Scientist: The target is glycine cleavage system H protein from Synechococcus sp.: MALTFPAELRYADSHEYAGPSDEGIKVGISAFAVDQLGDIVFVELPEVGASIEKGSSFGTVESVKAVEEMYAPVSGTVVAANQAVIDTPELLQNDPYQEGWLLKITPADPSQMEQLMDATSYSAKVEGGS

The starting nanobody, numbered sequentially, is: QVQLVESGGGLVQAGGSLRLSCTASGYISNFLEMAWYRQAPGKERELVAAIYRSGRTHYADSVKGRFTISRDNTKNTVSLQMDSLKPEDTAVYYCNALYFDDGEGPIDFFWGQGTQVTVSS

Structure prediction before any mutation:
Amino acid sequence: MALTFPAELRYADSHEYAGPSDEGIKVGISAFAVDQLGDIVFVELPEVGASIEKGSSFGTVESVKAVEEMYAPVSGTVVAANQAVIDTPELLQNDPYQEGWLLKITPADPSQMEQLMDATSYSAKVEGGS
Amino acid sequence: QVQLVESGGGLVQAGGSLRLSCTASGYISNFLEMAWYRQAPGKERELVAAIYRSGRTHYADSVKGRFTISRDNTKNTVSLQMDSLKPEDTAVYYCNALYFDDGEGPIDFFWGQGTQVTVSS
Repeated sequence: MALTFPAELRYADSHEYAGPSDEGIKVGISAFAVDQLGDIVFVELPEVGASIEKGSSFGTVESVKAVEEMYAPVSGTVVAANQAVIDTPELLQNDPYQEGWLLKITPADPSQMEQLMDATSYSAKVEGGS
Repeated sequence: QVQLVESGGGLVQAGGSLRLSCTASGYISNFLEMAWYRQAPGKERELVAAIYRSGRTHYADSVKGRFTISRDNTKNTVSLQMDSLKPEDTAVYYCNALYFDDGEGPIDFFWGQGTQVTVSS
């Protein structure tokens, strides 16, 4: 199945994304990251109210193959964490963008969004380059 | 071009109140988020309060229970009611708005020029 990368999102080198939502900036991991992980069995997320810092770990994702850190694509304050994904990690596996979002944050510095890759650049990186 | 215009800053004694207002001029409306940030001398700018398109709000711990953010989408205005002011609230307060239009490019953001709030003891 071909991987998709929504045009409204911005992407980090470490495969997290940030984009618009009705309640802050939506954060999650890309379909490429999900594809690399395989069967996802556990997701650990920070509490609402926590601060996350661009480039630092905000949580972990565990698959049958590996445990990986997830890194904040932008700094901010967590205003929502997706309990449905914590309860049912398959939501992340099946649709990392709509049902499988992980956090919603209020950005500490909105200009950090400009430092992330657009979908075209990200797609070229993960599918074309290596 | 969108401009954010703040008003309502000034000097107030501790325990007093101020109401900040910020209006977006131009043709853009329906912002995803409108927010107030503040920066005290020698400190980094910090989030004070945000109000989302949904109407939900978020507050920094230091202002919970004292400050109230509200939004009037028909006037593209966000307001910050600041009660029980403390000397620690002294800062320049900045209005910020985030915009996204379906089918367009990335999120845009806009800053106001700031309004000074000074709380004397």

Colleague: All structures and binding effects here are computed predictions, not laboratory measurements.

Scientist: What does Y52K+S54M+H58L do to the nanobody?

Colleague: In CDR2, Y52 touches target E23, G24 and V79 and hydrogen-bonds to T106, S54 hydrogen-bonds to target E23, and H58 meets target V79. The variant is predicted to bind far more weakly. No reliable complex emerges, and the mutations' effects can't be separated.

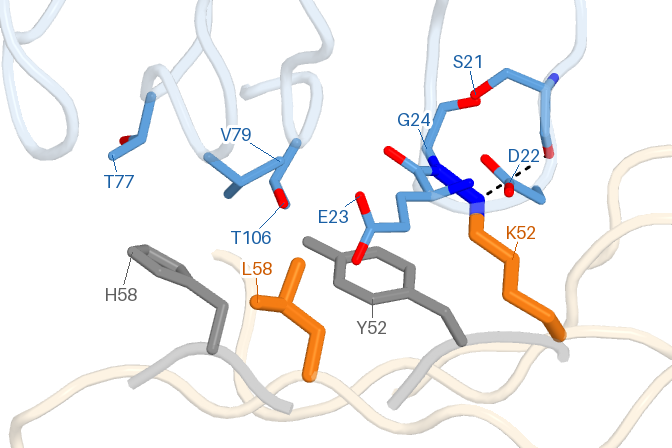
Y52K and H58L near target E23, V79 and T106, with old side chains gray, new ones orange and target residues blue. These views use one predicted model apiece and draw its polar contacts as dashes; the text goes by what most predictions agree on, which may be fewer bonds.

Scientist: And Y52H alone?

Colleague: This swaps the tyrosine contacting target E23 and T106 for a smaller ring, and is predicted to diminish binding greatly. The pose is uncertain, but histidine plausibly can't both cover that surface and reach T106.

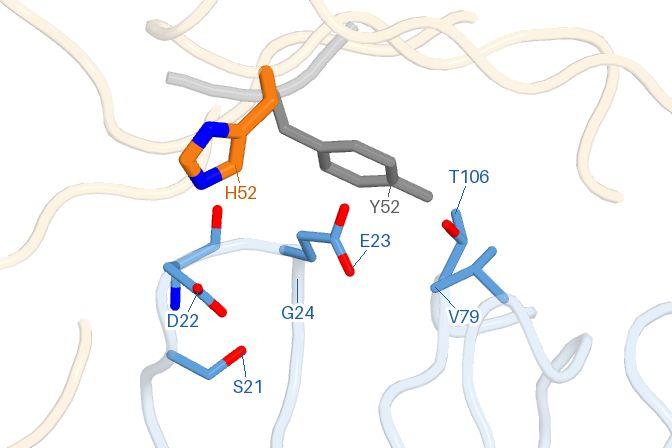
Y52H beside target E23, G24 and T106.

Scientist: How about S54H+R56E+F109D?

Colleague: Binder S54 hydrogen-bonds to target E23, and R56 forms a salt bridge with it. In CDR3, F109 covers target P110, S111 and E114. Predicted binding is much weaker, with no dependable pose. Placing acids beside the target's glutamates may cause repulsion.

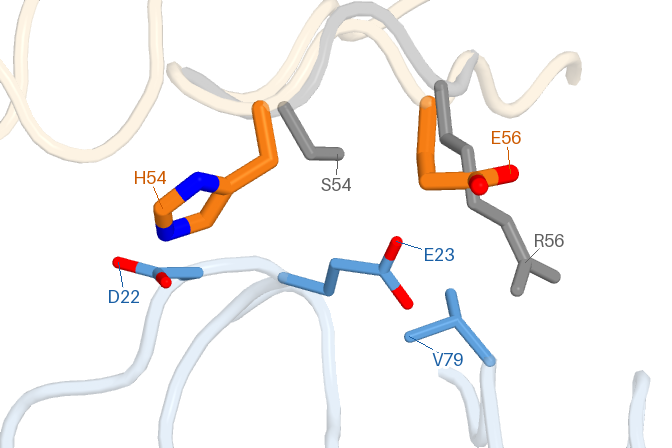
R56E and S54H near target D22 and E23, with the variant laid onto the earlier design's pose.

Scientist: What about S54E+N96D+F109D?

Colleague: Besides changing S54 at target E23 and F109 at target E114, this replaces N96, which grazes target P110. These mutations are predicted to diminish binding sharply. The placement is unreliable, though added negative charge probably suits this acidic surface poorly.

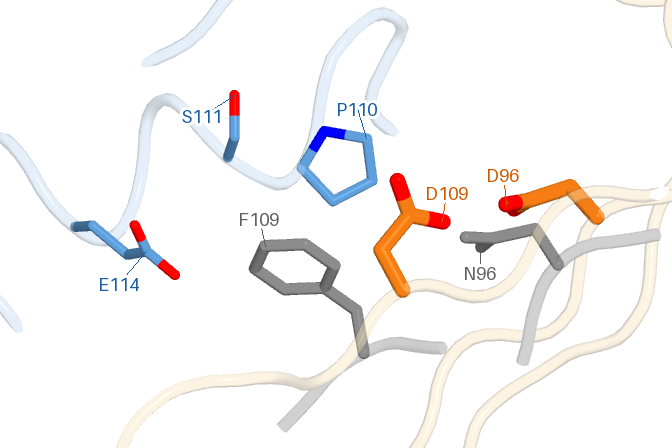
F109D and N96D near target P110, S111 and E114.

Scientist: What happens with L32H+R53L+I107S?

Colleague: L32 in CDR1 rests against target P20, R53 brushes target D22, and binder I107 lies over target G19 and P20. The model predicts far weaker binding and no convincing complex. Losing nonpolar cover around P20 is one possible cause.

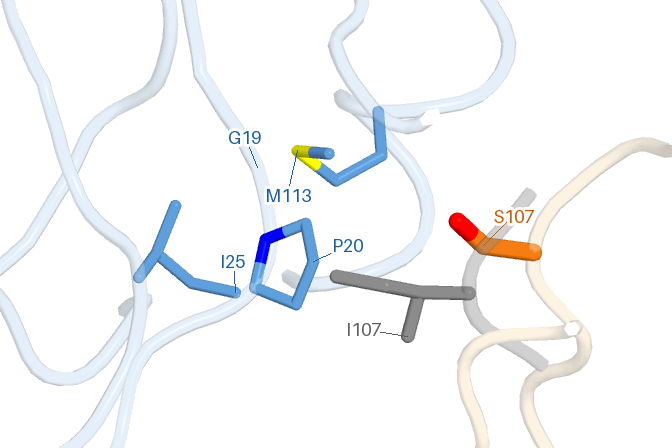
I107S near target G19 and P20.

Scientist: And Y52K+F100R+E104Y?

Colleague: Binder Y52 bonds to target T106, F100 touches target E8 and P20, and E104 has no lasting contact. This variant is predicted to bind much more weakly, without a settled pose. Losing the tyrosine might suffice, judging by Y52H.

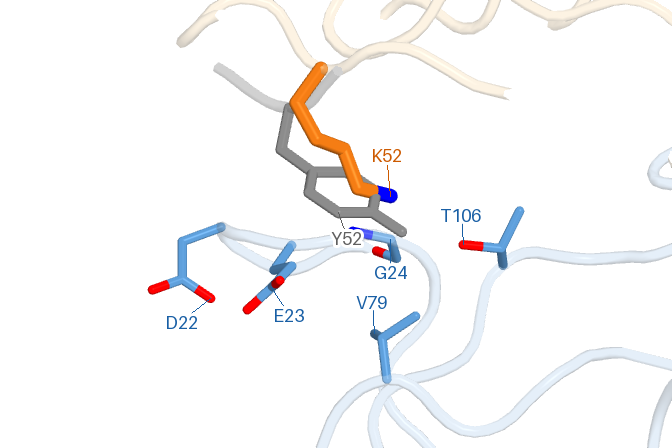
Y52K beside target E23, G24 and T106.

Scientist: What does R56Y do by itself?

Colleague: It replaces the arginine paired with target E23, and is predicted to diminish binding severely. The pose is unresolved, but tyrosine can't form a salt bridge, suggesting that the positive charge matters.

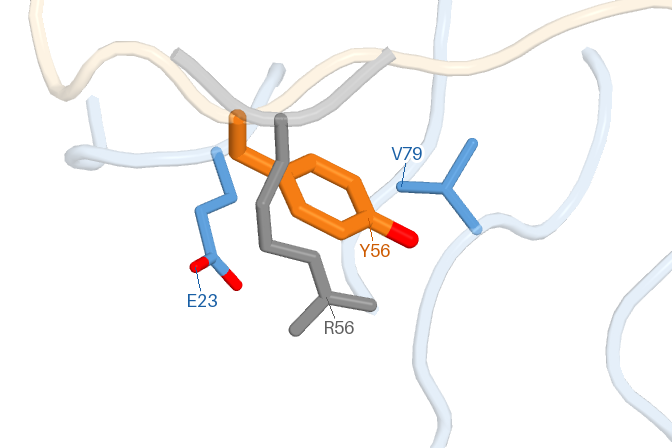
R56Y near target E23 and V79.

Scientist: How does L32H+Y52T+I107F fare?

Colleague: Binder L32 and I107 share target P20, while Y52 spans target E23, G24 and T106. Much weaker binding is predicted. With no trustworthy complex, contacts can't explain it, though the tyrosine is again missing.

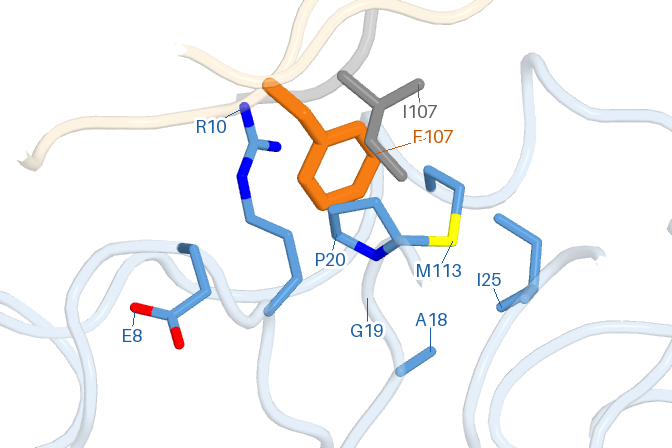
I107F near target R10, G19 and P20.

Scientist: What about E33F?

Colleague: E33 in CDR1 only skims target G24, T106 and P107. The mutation is predicted to boost binding greatly, so this variant becomes the template, the design that further mutations build on. F33 sits against target P107, binder H58 shifts from target V79 to T106, and binder I107 gains a backbone hydrogen bond with target E8. A nonpolar side chain probably suits this pocket better than a partly buried charge.

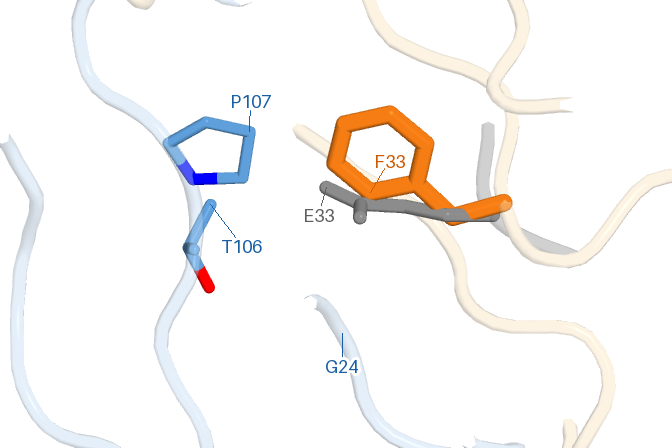
E33F beside target G24, T106 and P107.

Scientist: And L32V+F100Y+D108N on that template?

Colleague: Binder L32 touches target P20, F100 touches target E8 and P20, and D108 makes a salt bridge with target R10. The variant is predicted to bind more tightly and becomes the template. V32 and Y100 keep those contacts, N108 merely brushes R10, and binder S54 gains a backbone hydrogen bond with target D22. CDR2 may settle closer, but no single mutation can take credit.

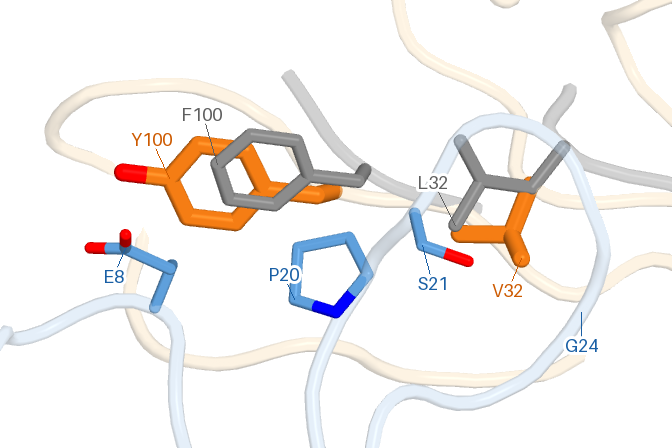
L32V and F100Y near target E8, P20 and G24.

Scientist: What comes of F33M+Y100S+G105A?

Colleague: Binder F33 meets target P107, Y100 meets target E8 and P20, and G105 grazes target A7 and E8. Together the mutations are predicted to boost binding, and all carry forward into the template. M33 keeps P107, S100 keeps only P20, and A105 remains peripheral. The contacts don't explain the gain, but neither ring seems essential.

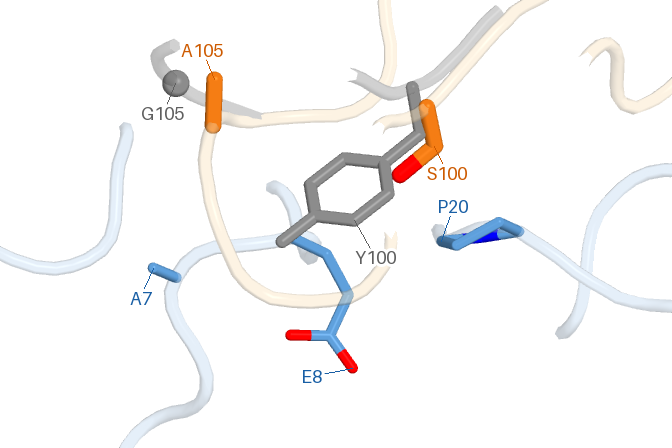
Y100S and G105A near target A7, E8 and P20.

Scientist: What if we revert one position with N108D?

Colleague: Binder N108 makes only glancing contact with target R10. Predicted binding is essentially unchanged, so the template keeps asparagine. D108 restores the salt bridge, but its attraction may be offset by the cost of shedding water.

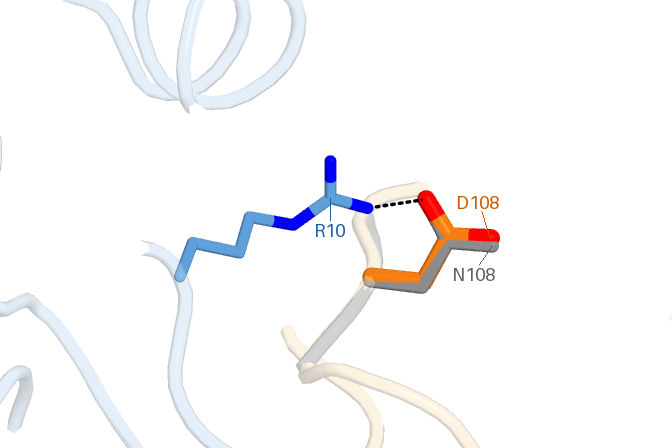
N108D beside target R10.

Scientist: How about Y52W+I107T+F109V?

Colleague: Binder Y52 bonds to target T106, and F109 covers target P110, S111, M113 and E114. Binder I107 touches target R10, G19, P20 and M113, and its backbone bonds to E8 and R10. The variant is predicted to bind more weakly. W52 reaches more of the target but loses the T106 bond, T107 retains only the R10 bond, and V109 only P110 and E114. Thinner CDR3 packing may outweigh a new salt bridge between binder R53 and target D22.

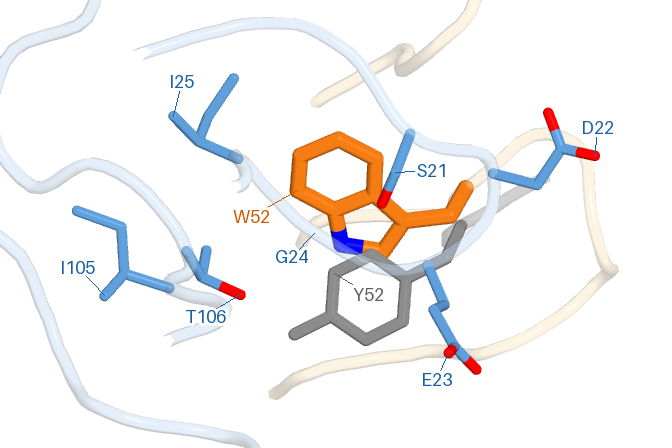
Y52W near target D22, E23, G24, I25 and T106.

Scientist: And Y52F+S54Y+I107Y?

Colleague: Binder Y52 hydrogen-bonds to target T106, S54 to target D22 and E23, and I107 to target E8 and R10 through its backbone. This combination is predicted to diminish binding greatly. F52 lacks the hydroxyl for T106, Y54 loses the D22 bonds, and Y107 trades its backbone bonds for one to target M113. The bulkier residues may displace both loops, though their shares are unclear.

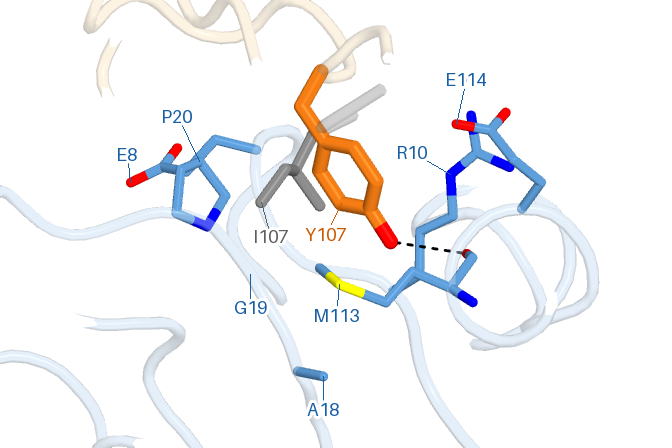
I107Y near target E8, R10, P20 and M113.

Scientist: What does V32A do?

Colleague: Binder V32 nestles against target P20 and G24. With alanine, the nanobody is predicted to bind far more weakly. A32 only skims target S21 and D22, while binder R53 loses packing against D22 and L98 against target P107. Alanine seems too short to fill the space and steady its neighbors.

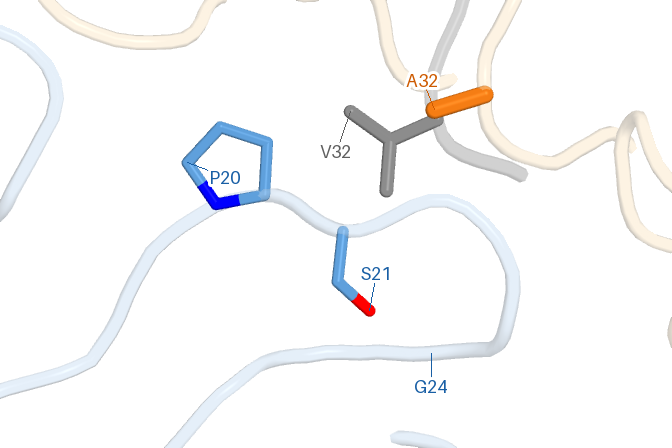
V32A near target P20, S21 and G24.

Scientist: Which design is best overall?

Colleague: The template carrying L32V+E33M+F100S+G105A+D108N, which has a confidently modelled interface and is predicted to bind far more tightly than the start: QVQLVESGGGLVQAGGSLRLSCTASGYISNFVMMAWYRQAPGKERELVAAIYRSGRTHYADSVKGRFTISRDNTKNTVSLQMDSLKPEDTAVYYCNALYSDDGEAPINFFWGQGTQVTVSS

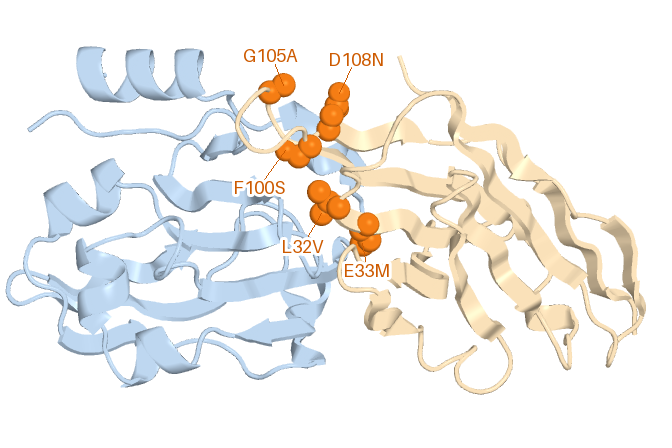
The final complex, with the target pale blue, the nanobody pale orange and side chains that differ from the start as orange spheres.

Scientist: So what does this target want from a binder?

Colleague: The predictions favor nonpolar side chains against its prolines: valine at binder position 32 for target P20, and methionine or phenylalanine at 33 for target P107. In CDR2, they favor Y52 bonding to target T106, and a small polar S54 and positive R56 at the acidic D22 and E23 loop.

In CDR3, they favor keeping I107 over target G19 and P20 and F109 over target P110 and M113, although neither was changed alone. Position 100 tolerates a small residue, and a salt bridge from 108 adds no clear benefit. The predictions argue against replacing Y52 or R56, shrinking 32 to alanine, leaving glutamate at 33 and, less certainly, adding acids opposite target E23 or E114.